Mutating an antibody against a NIPSNAP family protein

Target, a NIPSNAP family protein from Rhodobacterales: MLTCIIQYQIAHHKRAQFQTYARMWGEAIPRNGAELRGYFAPHEGSATLGYGIYDIPSLAEYEAYRARLAQDPLARAAFDLARDEQLLIREDRTFLHRIDRA

Starting antibody Fv: VH: EVQLVESGAEVKKPGASVKVSCKASGYNSTRIFIHWVRQAPGQRLEWMGWILLFVDFAKYSQKFQDRVTITRDTSASTAYMELSSLRSEDTAIYYCAREDYIRDPKKKKYISKGLEYWGQGTLVTVSS VL: QSALTQPASVSGSPGQSITISCTGTSSDVESYGNFSWFQQHPGKAPKLMLYDTKKRPSGVSSRFSGSKSGNTASLTISGLQAEDEADYYCSSDNSTQYGVFGGGTKLTVL

In silico complex, binder last:
């Protein structure tokens, strides 16, 4: 089981658009087979740092998941929102193993 | 039973605007696309744009993006299409259509059912 | 012209099978690979006959079938009946992003 952490640098004054984007992914990620942990927007500290976090069994399953997303109009709509609004300055994706508590 | 009911026919003069409503009833999931498609007399179907009912996001055809605005009222399950700066060429039947999704349990994903549900059409006549 | 090309007309006799083609000339057909087909009788709204290239909605006769090869989707109507006389439109499943309909095909049943 891998955890994917997406770190977003959100463009200034685009918090409302990021909330819309996160709500789209809140539907699209689980319906294409990944386990959504959540989307997180800036609250205090950084004004532009956001996160999306989900679990997926393996990188092989991640590749299959990406293929399913390519056929999902809601995922397409989310990509269009990000492009149309110039929402994201940067998006960094990291795949991690969870370290279990003893 | 899903139904799409559009507002009544309109007669407009060139330069005016028209706003057509499309109320969805029956299966009232807000996780749907409402499309607007027009058809001038004897002409092909022409896509104008869509809106998501559950978030504030719409997309428009390049042809219409300067004159069309598509909006929603999620609490009323209603989409609206407003076309401004009307010309005689805008005389057409304006349809709304609903795109739904169905779960494919074998593939653990949703697939589009296409535009299964259509409104009855709203005739807009622009006379000079 | 649209990115989806259909013949302007086709004809057949009752009981025959006919095929209407829909050919994409752009990469958005390849990107999604799925097609929808609509039947439209005069004065009526379009009716969805096939989605996801070959799936029929509830209430659509099994005489209507679909296939795809490369950039070309096909609608086949077997056992033609007089009521099948209508206009037929294809669209791509990615039409929610681009909104592409074919030019339509008039089917005449002789």
């Amino acid at each position: 089981m891998l955890t994917c952490i997406i770190q977003y640098q959100i463009a200034h004054h685009k918090r409302a658009q990021f909330q819309t984007y996160a709500r789209m992914w809140g539907e699209a990620i689980p319906r294409n087979g990944a386990e959504l942990r959540g989307y997180f927007a800036p609250h205090e500290g950084s004004a532009t740092l956001g996160y999306g976090i989900y679990d997926i069994p393996s990188l092989a399953e991640y590749e299959a998941y990406r293929a399913r997303l390519a056929q999902d109009p809601l995922a397409r709509a989310a990509f269009d929102l990000a492009r149309d609004e110039q929402l994201l300055i940067r998006e960094d994706r990291t795949f991690l193993h969870r370290i279990d508590r003893a | 039973e899903v139904q799409l009911v559009e507002s009544g026919a309109e007669v407009k003069k060139p330069g005016a605007s028209v706003k057509v409503s499309c109320k969805a009833s029956g299966y009232n999931s807000t996780r749907i696309f409402i499309h607007w498609v027009r058809q001038a007399p004897g002409q092909r179907l022409e896509w104008m744009g869509w809106i998501l009912l559950f978030v504030d996001f719409a997309k428009y055809s390049q042809k219409f993006q300067d004159r069309v605005t598509i909006t929603r009222d999620t609490s009323a399950s209603t989409a609206y299409m407003e076309l401004s700066s009307l010309r005689s060429e805008d005389t057409a039947i304006y349809y709304c259509a609903r795109e739904d999704y169905i779960r494919d349990p074998k593939k653990k994903k949703y697939i589009s059912k296409g535009l299964e549900y259509w409104g009855q059409g709203t005739l807009v006549t622009v006379s000079s | 012209q649209s990115a989806l090309t259909q013949p302007a007309s086709v004809s057949g006799s009752p009981g025959q099978s006919i095929t209407i083609s829909c050919t994409g000339t752009s990469s958005d057909v390849e990107s999604y690979g799925n097609f929808s087909w609509f039947q439209q009788h005069p004065g009526k709204a379009p009716k969805l006959m096939l989605y996801d290239t070959k799936k029929r909605p509830s209430g659509v006769s099994s005489r209507f079938s679909g296939s795809k090869s490369g950039n070309t989707a096909s609608l086949t109507i077997s056992g033609l009946q007089a009521e099948d006389e209508a206009d037929y439109y294809c669209s791509s499943d990615n039409s929610t992003q681009y909104g592409v309909f074919g030019g339509g095909t008039k089917l005449t049943v002789l």

The site is mostly helical, with nonpolar Met24, Pro73, Leu74, Ala77 and Leu81 among charged residues such as Glu27, Arg31, Arg76 and Asp80. Antibody residues are marked HC (heavy chain) or LC (light chain), and unmarked residues belong to the target. Numbering is sequential along each chain. All structures and outcomes are computed, with nothing measured in a lab.

Problem: If you try HC Val55Ile + LC Tyr32Trp in the starting design, what outcome for binding do you anticipate?

Solution: A predicted decline. HC Val55, in CDR-H2, lies against Thr20, Arg23 and Met24, while LC Tyr32 has no steady contact. Both side chains grow, possibly causing crowding, but the mutant cannot be placed reliably and neither mutation can be singled out.

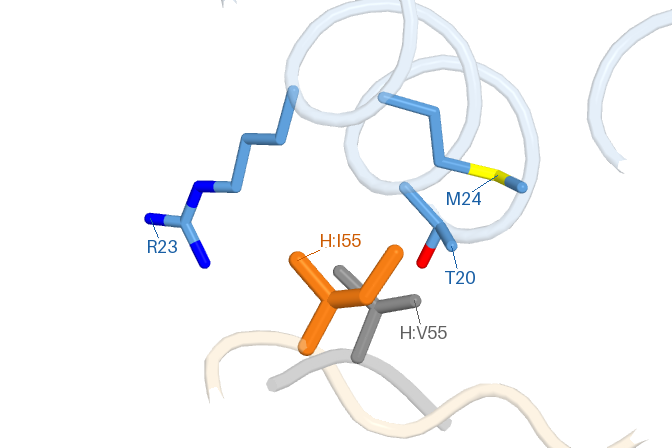
HC Val55Ile near Thr20, Arg23 and Met24, with the old side chain gray, the new one orange and target residues blue. These views use one predicted model apiece and draw its polar contacts as dashes; the text goes by what most predictions agree on, which may be fewer bonds.

Problem: Does HC Phe33Leu weaken the interaction?

Solution: Yes, it is predicted to weaken it. The CDR-H1 phenylalanine rests on Pro73, and with leucine the binding position becomes uncertain. Aromatic faces stack well on proline, which may be what leucine lacks.

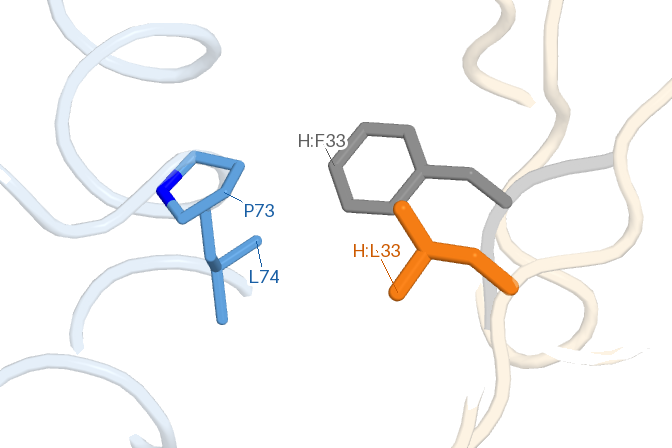
HC Phe33Leu beside Pro73 and Leu74.

Problem: Would HC Phe57Lys + HC Lys108Gly hurt how the antibody sticks?

Solution: Yes, it is predicted to hurt, leaving no dependable model of the complex. HC Phe57 in CDR-H2 covers Met24, Ala77, Asp80 and Leu81, a largely nonpolar patch where a charge seems ill suited. HC Lys108 has no steady contact, but glycine there could loosen CDR-H3, so the cause stays open.

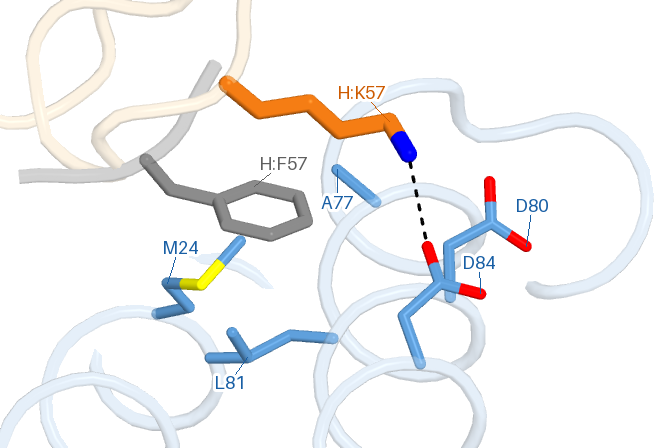
HC Phe57Lys near Met24, Ala77, Asp80 and Leu81.

Problem: What do you expect from HC Lys109Tyr?

Solution: A predicted improvement, making this the best design so far. The CDR-H3 lysine's hydrogen bond to Gln71 gives way to a ring lying against Asn32 and Arg68, probably a broader, better fit. Elsewhere, HC Tyr110 gains a backbone-to-backbone hydrogen bond with Arg31, HC Phe33 reaches Leu74, and HC Lys59 switches its salt bridge from Asp84 to Asp80.

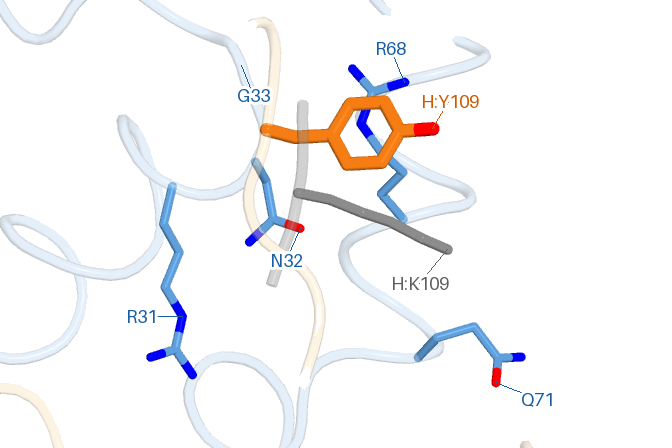
HC Lys109Tyr among Asn32, Arg68 and Gln71.

Problem: Does HC Tyr109Trp + LC Tyr98Met weaken the best design so far?

Solution: No, the predicted interaction is essentially unaffected. Tryptophan keeps the contacts with Asn32 and Arg68, suggesting that either ring fits. In CDR-L3, LC Tyr98 touches Pro73 and Arg76, whereas methionine retains only Pro73, and HC Arg31 also loses its salt bridge to Glu27. The pair is not kept.

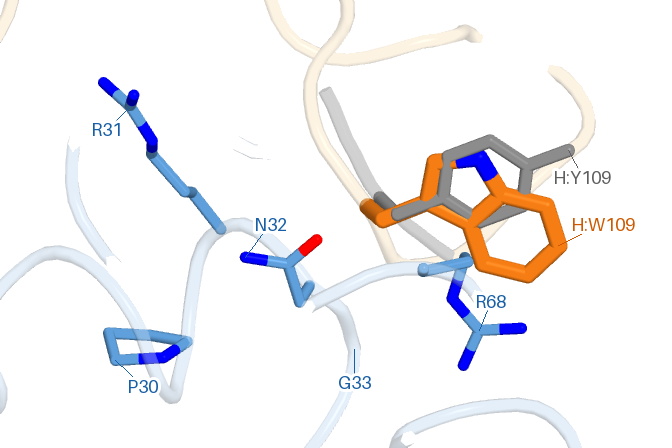
HC Tyr109Trp near Arg31, Asn32 and Arg68.

Problem: Would LC Asn94Thr hurt binding?

Solution: No, likely no real effect, and it is set aside. This CDR-L3 residue hydrogen-bonds to Arg76 through its backbone, which threonine does equally well. A new backbone bond from LC Ser95 to Arg76 brings no evident benefit.

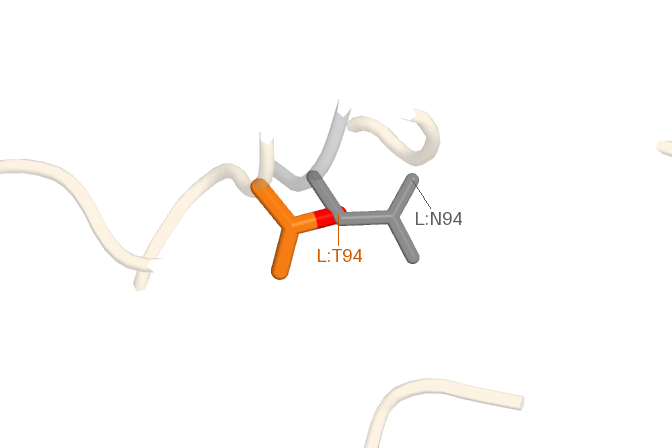
LC Asn94Thr, with no target residue close enough to be drawn.

Problem: If you try HC Phe57Asn, what do you anticipate?

Solution: A decline in predicted binding. Phenylalanine spans Met24, Ala77 and Leu81, but asparagine reaches only Met24. A small polar amide is probably poor cover for this greasy surface.

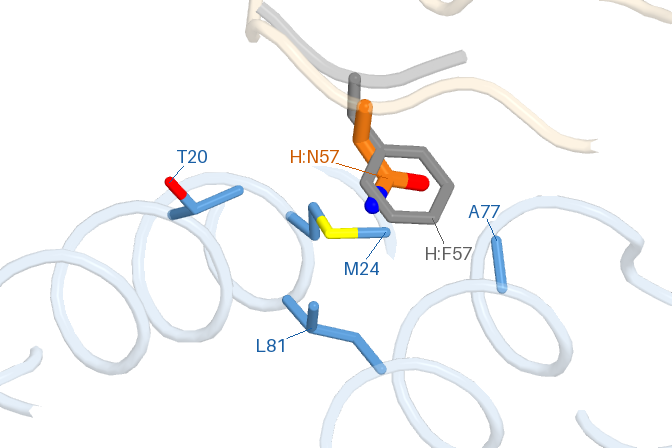
HC Phe57Asn facing Met24, Ala77 and Leu81.

Problem: Does LC Tyr98Glu weaken the interaction?

Solution: Yes, the predicted loss is large, and the antibody no longer settles convincingly on the target. Although glutamate might seem a partner for Arg76, it removes the ring from Pro73 and Arg76 and brings negative charge near Asp80. Since uncharged methionine was tolerated in a pair, the charge is a plausible culprit.

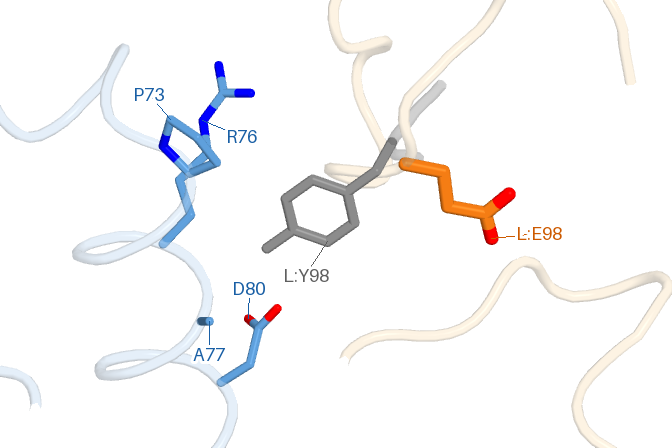
LC Tyr98Glu near Pro73, Arg76 and Asp80.

Problem: Would HC Phe33Trp + HC Tyr101Trp hurt binding?

Solution: No, little change is predicted, and the pair is not adopted. HC Trp33 keeps Pro73 and Leu74 and adds Arg31, while HC Trp101 in CDR-H3 keeps Arg31 but gives up Pro73. HC Leu52 and HC Phe54 both lose Leu74, so the larger rings seem merely to redistribute contact.

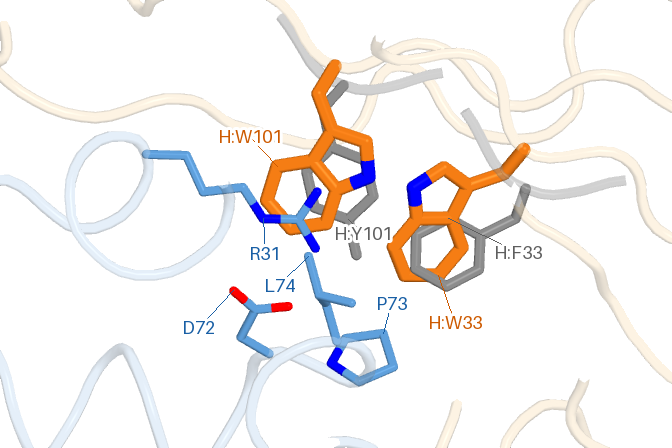
HC Phe33Trp + HC Tyr101Trp around Arg31, Pro73 and Leu74.

Problem: What outcome do you expect from HC Phe57Leu + HC Tyr101Asn?

Solution: Essentially no predicted change, so neither is kept. HC Leu57 holds Met24 but loses Ala77 and Leu81, and HC Asn101 leaves Pro73 and only grazes Arg31. HC Val55 gains contact with Met24. Leucine may suit the patch better than asparagine because it is nonpolar, but the contacts do not explain why these losses cost so little.

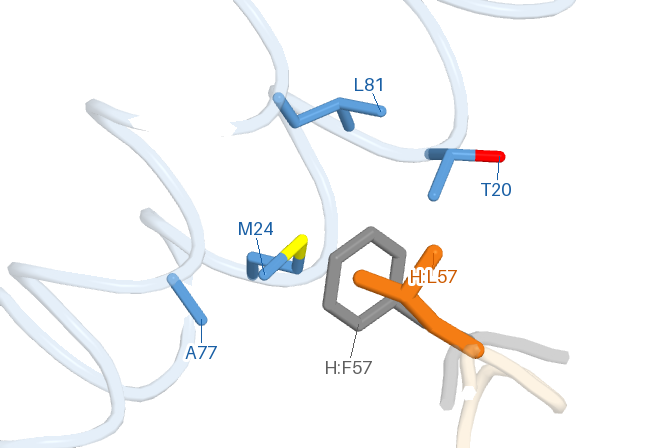
HC Phe57Leu near Thr20, Met24, Ala77 and Leu81.

Problem: Does HC Tyr101Val + HC Ser112Tyr weaken the interaction?

Solution: No, it is predicted to tighten greatly, and this becomes the best design so far. HC Val101 scarcely reaches Arg31 and leaves Pro73. Where HC Ser112 had no steady contact, tyrosine now lies against Asp72 and Pro73 and hydrogen-bonds to Arg31 and Asp72. HC Phe33 also extends to Ala77. The smaller valine may make room for the new CDR-H3 ring, but neither mutation is tested alone.

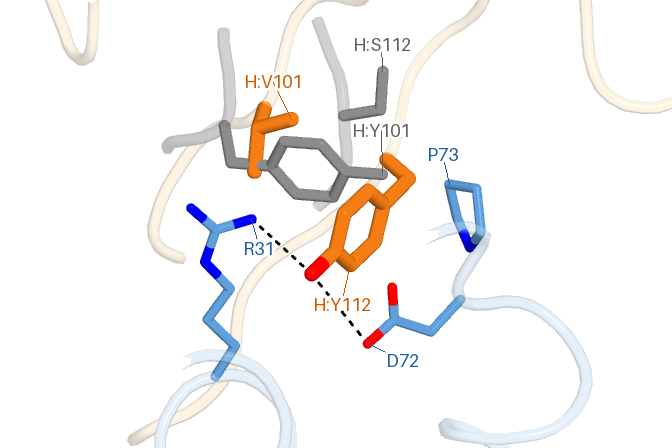
HC Tyr101Val + HC Ser112Tyr beside Arg31, Asp72 and Pro73.

Problem: Would HC Phe33Trp + HC Tyr109Lys hurt binding?

Solution: Yes, it is predicted to hurt badly, with no reliable placement. Restoring lysine removes the ring that helped at Asn32 and Arg68. Tryptophan replaces a phenylalanine fitted against Pro73, Leu74 and Ala77, and though tolerated earlier, it may be too bulky with HC Tyr112 also at Pro73. Either mutation could contribute.

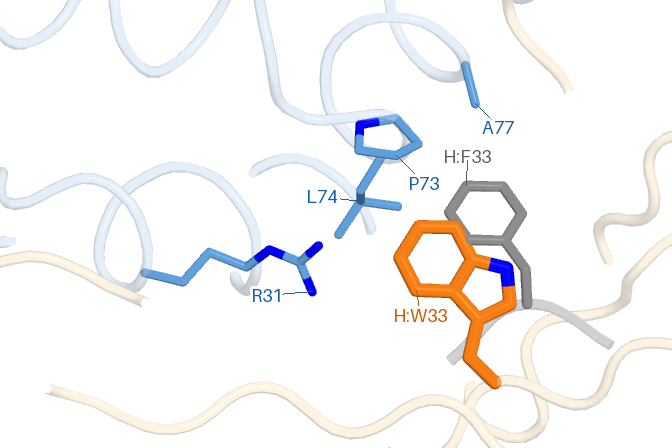
HC Phe33Trp near Arg31, Pro73, Leu74 and Ala77.

Problem: If you try LC Gly33Leu, what do you anticipate?

Solution: Essentially no change in predicted binding. Neither residue at this CDR-L1 position touches the target steadily, so the added nonpolar bulk apparently finds nothing to cover. The glycine stays.

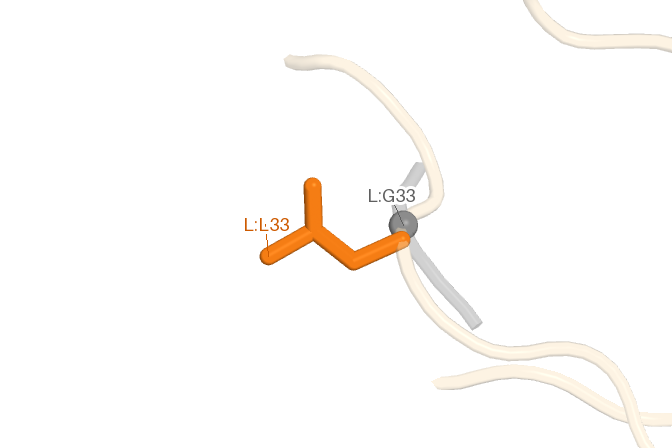
LC Gly33Leu, with no target residue within drawing range.

Problem: Does HC Phe33Val + HC Tyr110Asp weaken the interaction?

Solution: Yes, sharply in the prediction, and the binding position becomes unclear. Valine is probably too short to span Pro73, Leu74 and Ala77. Aspartate could in principle keep the backbone bond of HC Tyr110 to Arg31, but cannot replace the ring lying along that arginine. The two losses cannot be separated.

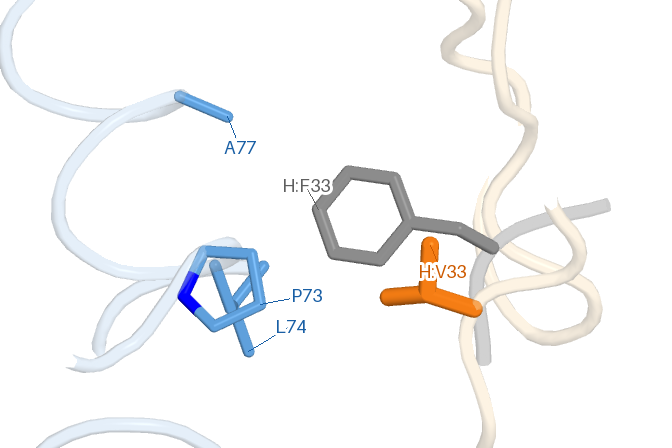
HC Phe33Val facing Pro73, Leu74 and Ala77.

Problem: Would HC Arg31Lys + LC Asn94Thr hurt binding?

Solution: No, it should actually help according to the prediction, and both mutations are carried forward. HC Lys31 in CDR-H1 preserves the contact and salt bridge with Glu27 and the backbone bond to the target's Arg31. LC Thr94 keeps its backbone bond to Arg76. These unchanged contacts do not explain the gain. Threonine alone was neutral, which hints at the lysine, but that was in an earlier design.

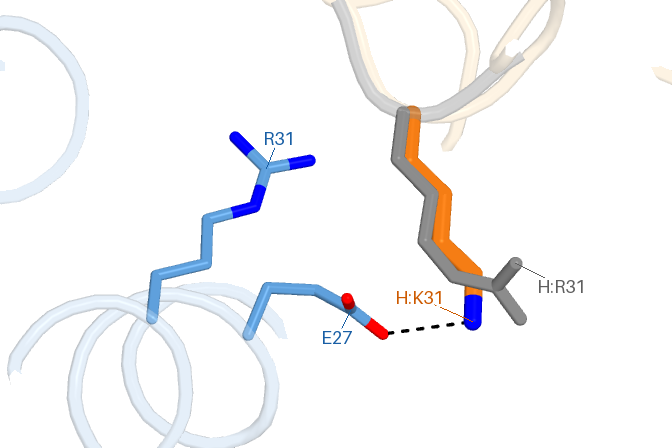
HC Arg31Lys beside the target's Glu27 and Arg31.

Problem: What outcome do you expect from HC Phe57Ile?

Solution: A large predicted decline. Phenylalanine here covers Ala77, Asp80 and Leu81, whereas isoleucine keeps only Leu81 and picks up Thr20. HC Leu52 also loses Met24. Leucine was tolerated in an earlier pair, so shape probably matters as well as greasiness, and isoleucine's branch next to the backbone may fit poorly.

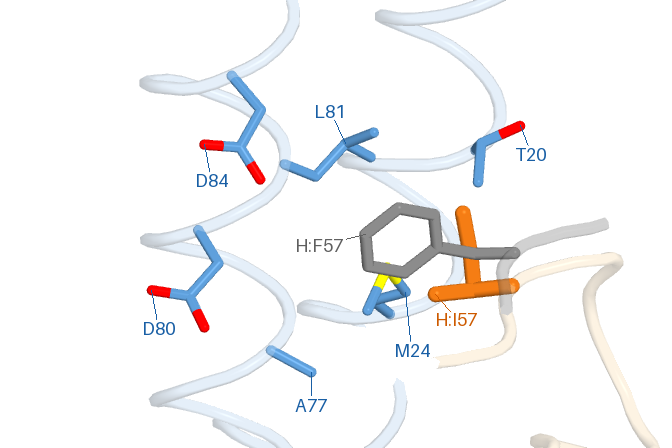
HC Phe57Ile among Thr20, Ala77, Asp80 and Leu81.

The best design overall carries HC Arg31Lys + HC Tyr101Val + HC Lys109Tyr + HC Ser112Tyr + LC Asn94Thr. It is predicted to bind far better than the start, with a confidently modelled interface.

Final sequence: VH: EVQLVESGAEVKKPGASVKVSCKASGYNSTKIFIHWVRQAPGQRLEWMGWILLFVDFAKYSQKFQDRVTITRDTSASTAYMELSSLRSEDTAIYYCAREDVIRDPKKKYYIYKGLEYWGQGTLVTVSS VL: QSALTQPASVSGSPGQSITISCTGTSSDVESYGNFSWFQQHPGKAPKLMLYDTKKRPSGVSSRFSGSKSGNTASLTISGLQAEDEADYYCSSDTSTQYGVFGGGTKLTVL

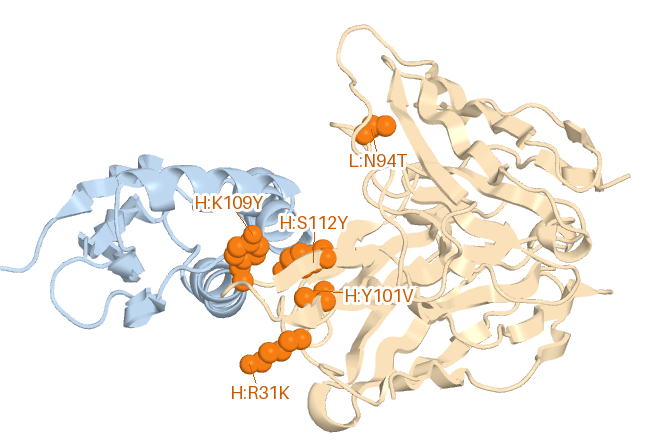
The whole final complex, with the target pale blue, the antibody pale orange and side chains that differ from the start as orange spheres.

Against this target, the predictions favor aromatic cover of the nonpolar surface: HC Phe33 over Pro73, Leu74 and Ala77, and HC Phe57 over Ala77 and Leu81. HC Leu52, HC Phe54 and HC Val55 surround Met24. In CDR-H3 they favor a ring at HC 109 against Asn32 and Arg68, HC Tyr110 along Arg31, and HC Tyr112 at Asp72 and Pro73 together with the small HC Val101. Charged partners complete the modelled interface, with HC Lys31 at Glu27 and HC Lys59 at Asp84, while LC Tyr98 hydrogen-bonds to Arg76 and Asp80.

The predictions disfavor smaller aliphatic residues at HC 33, polar residues or isoleucine at HC 57, and glutamate at LC 98. Enlarging rings to tryptophan, or adding bulk that does not reach the target, brings no predicted gain.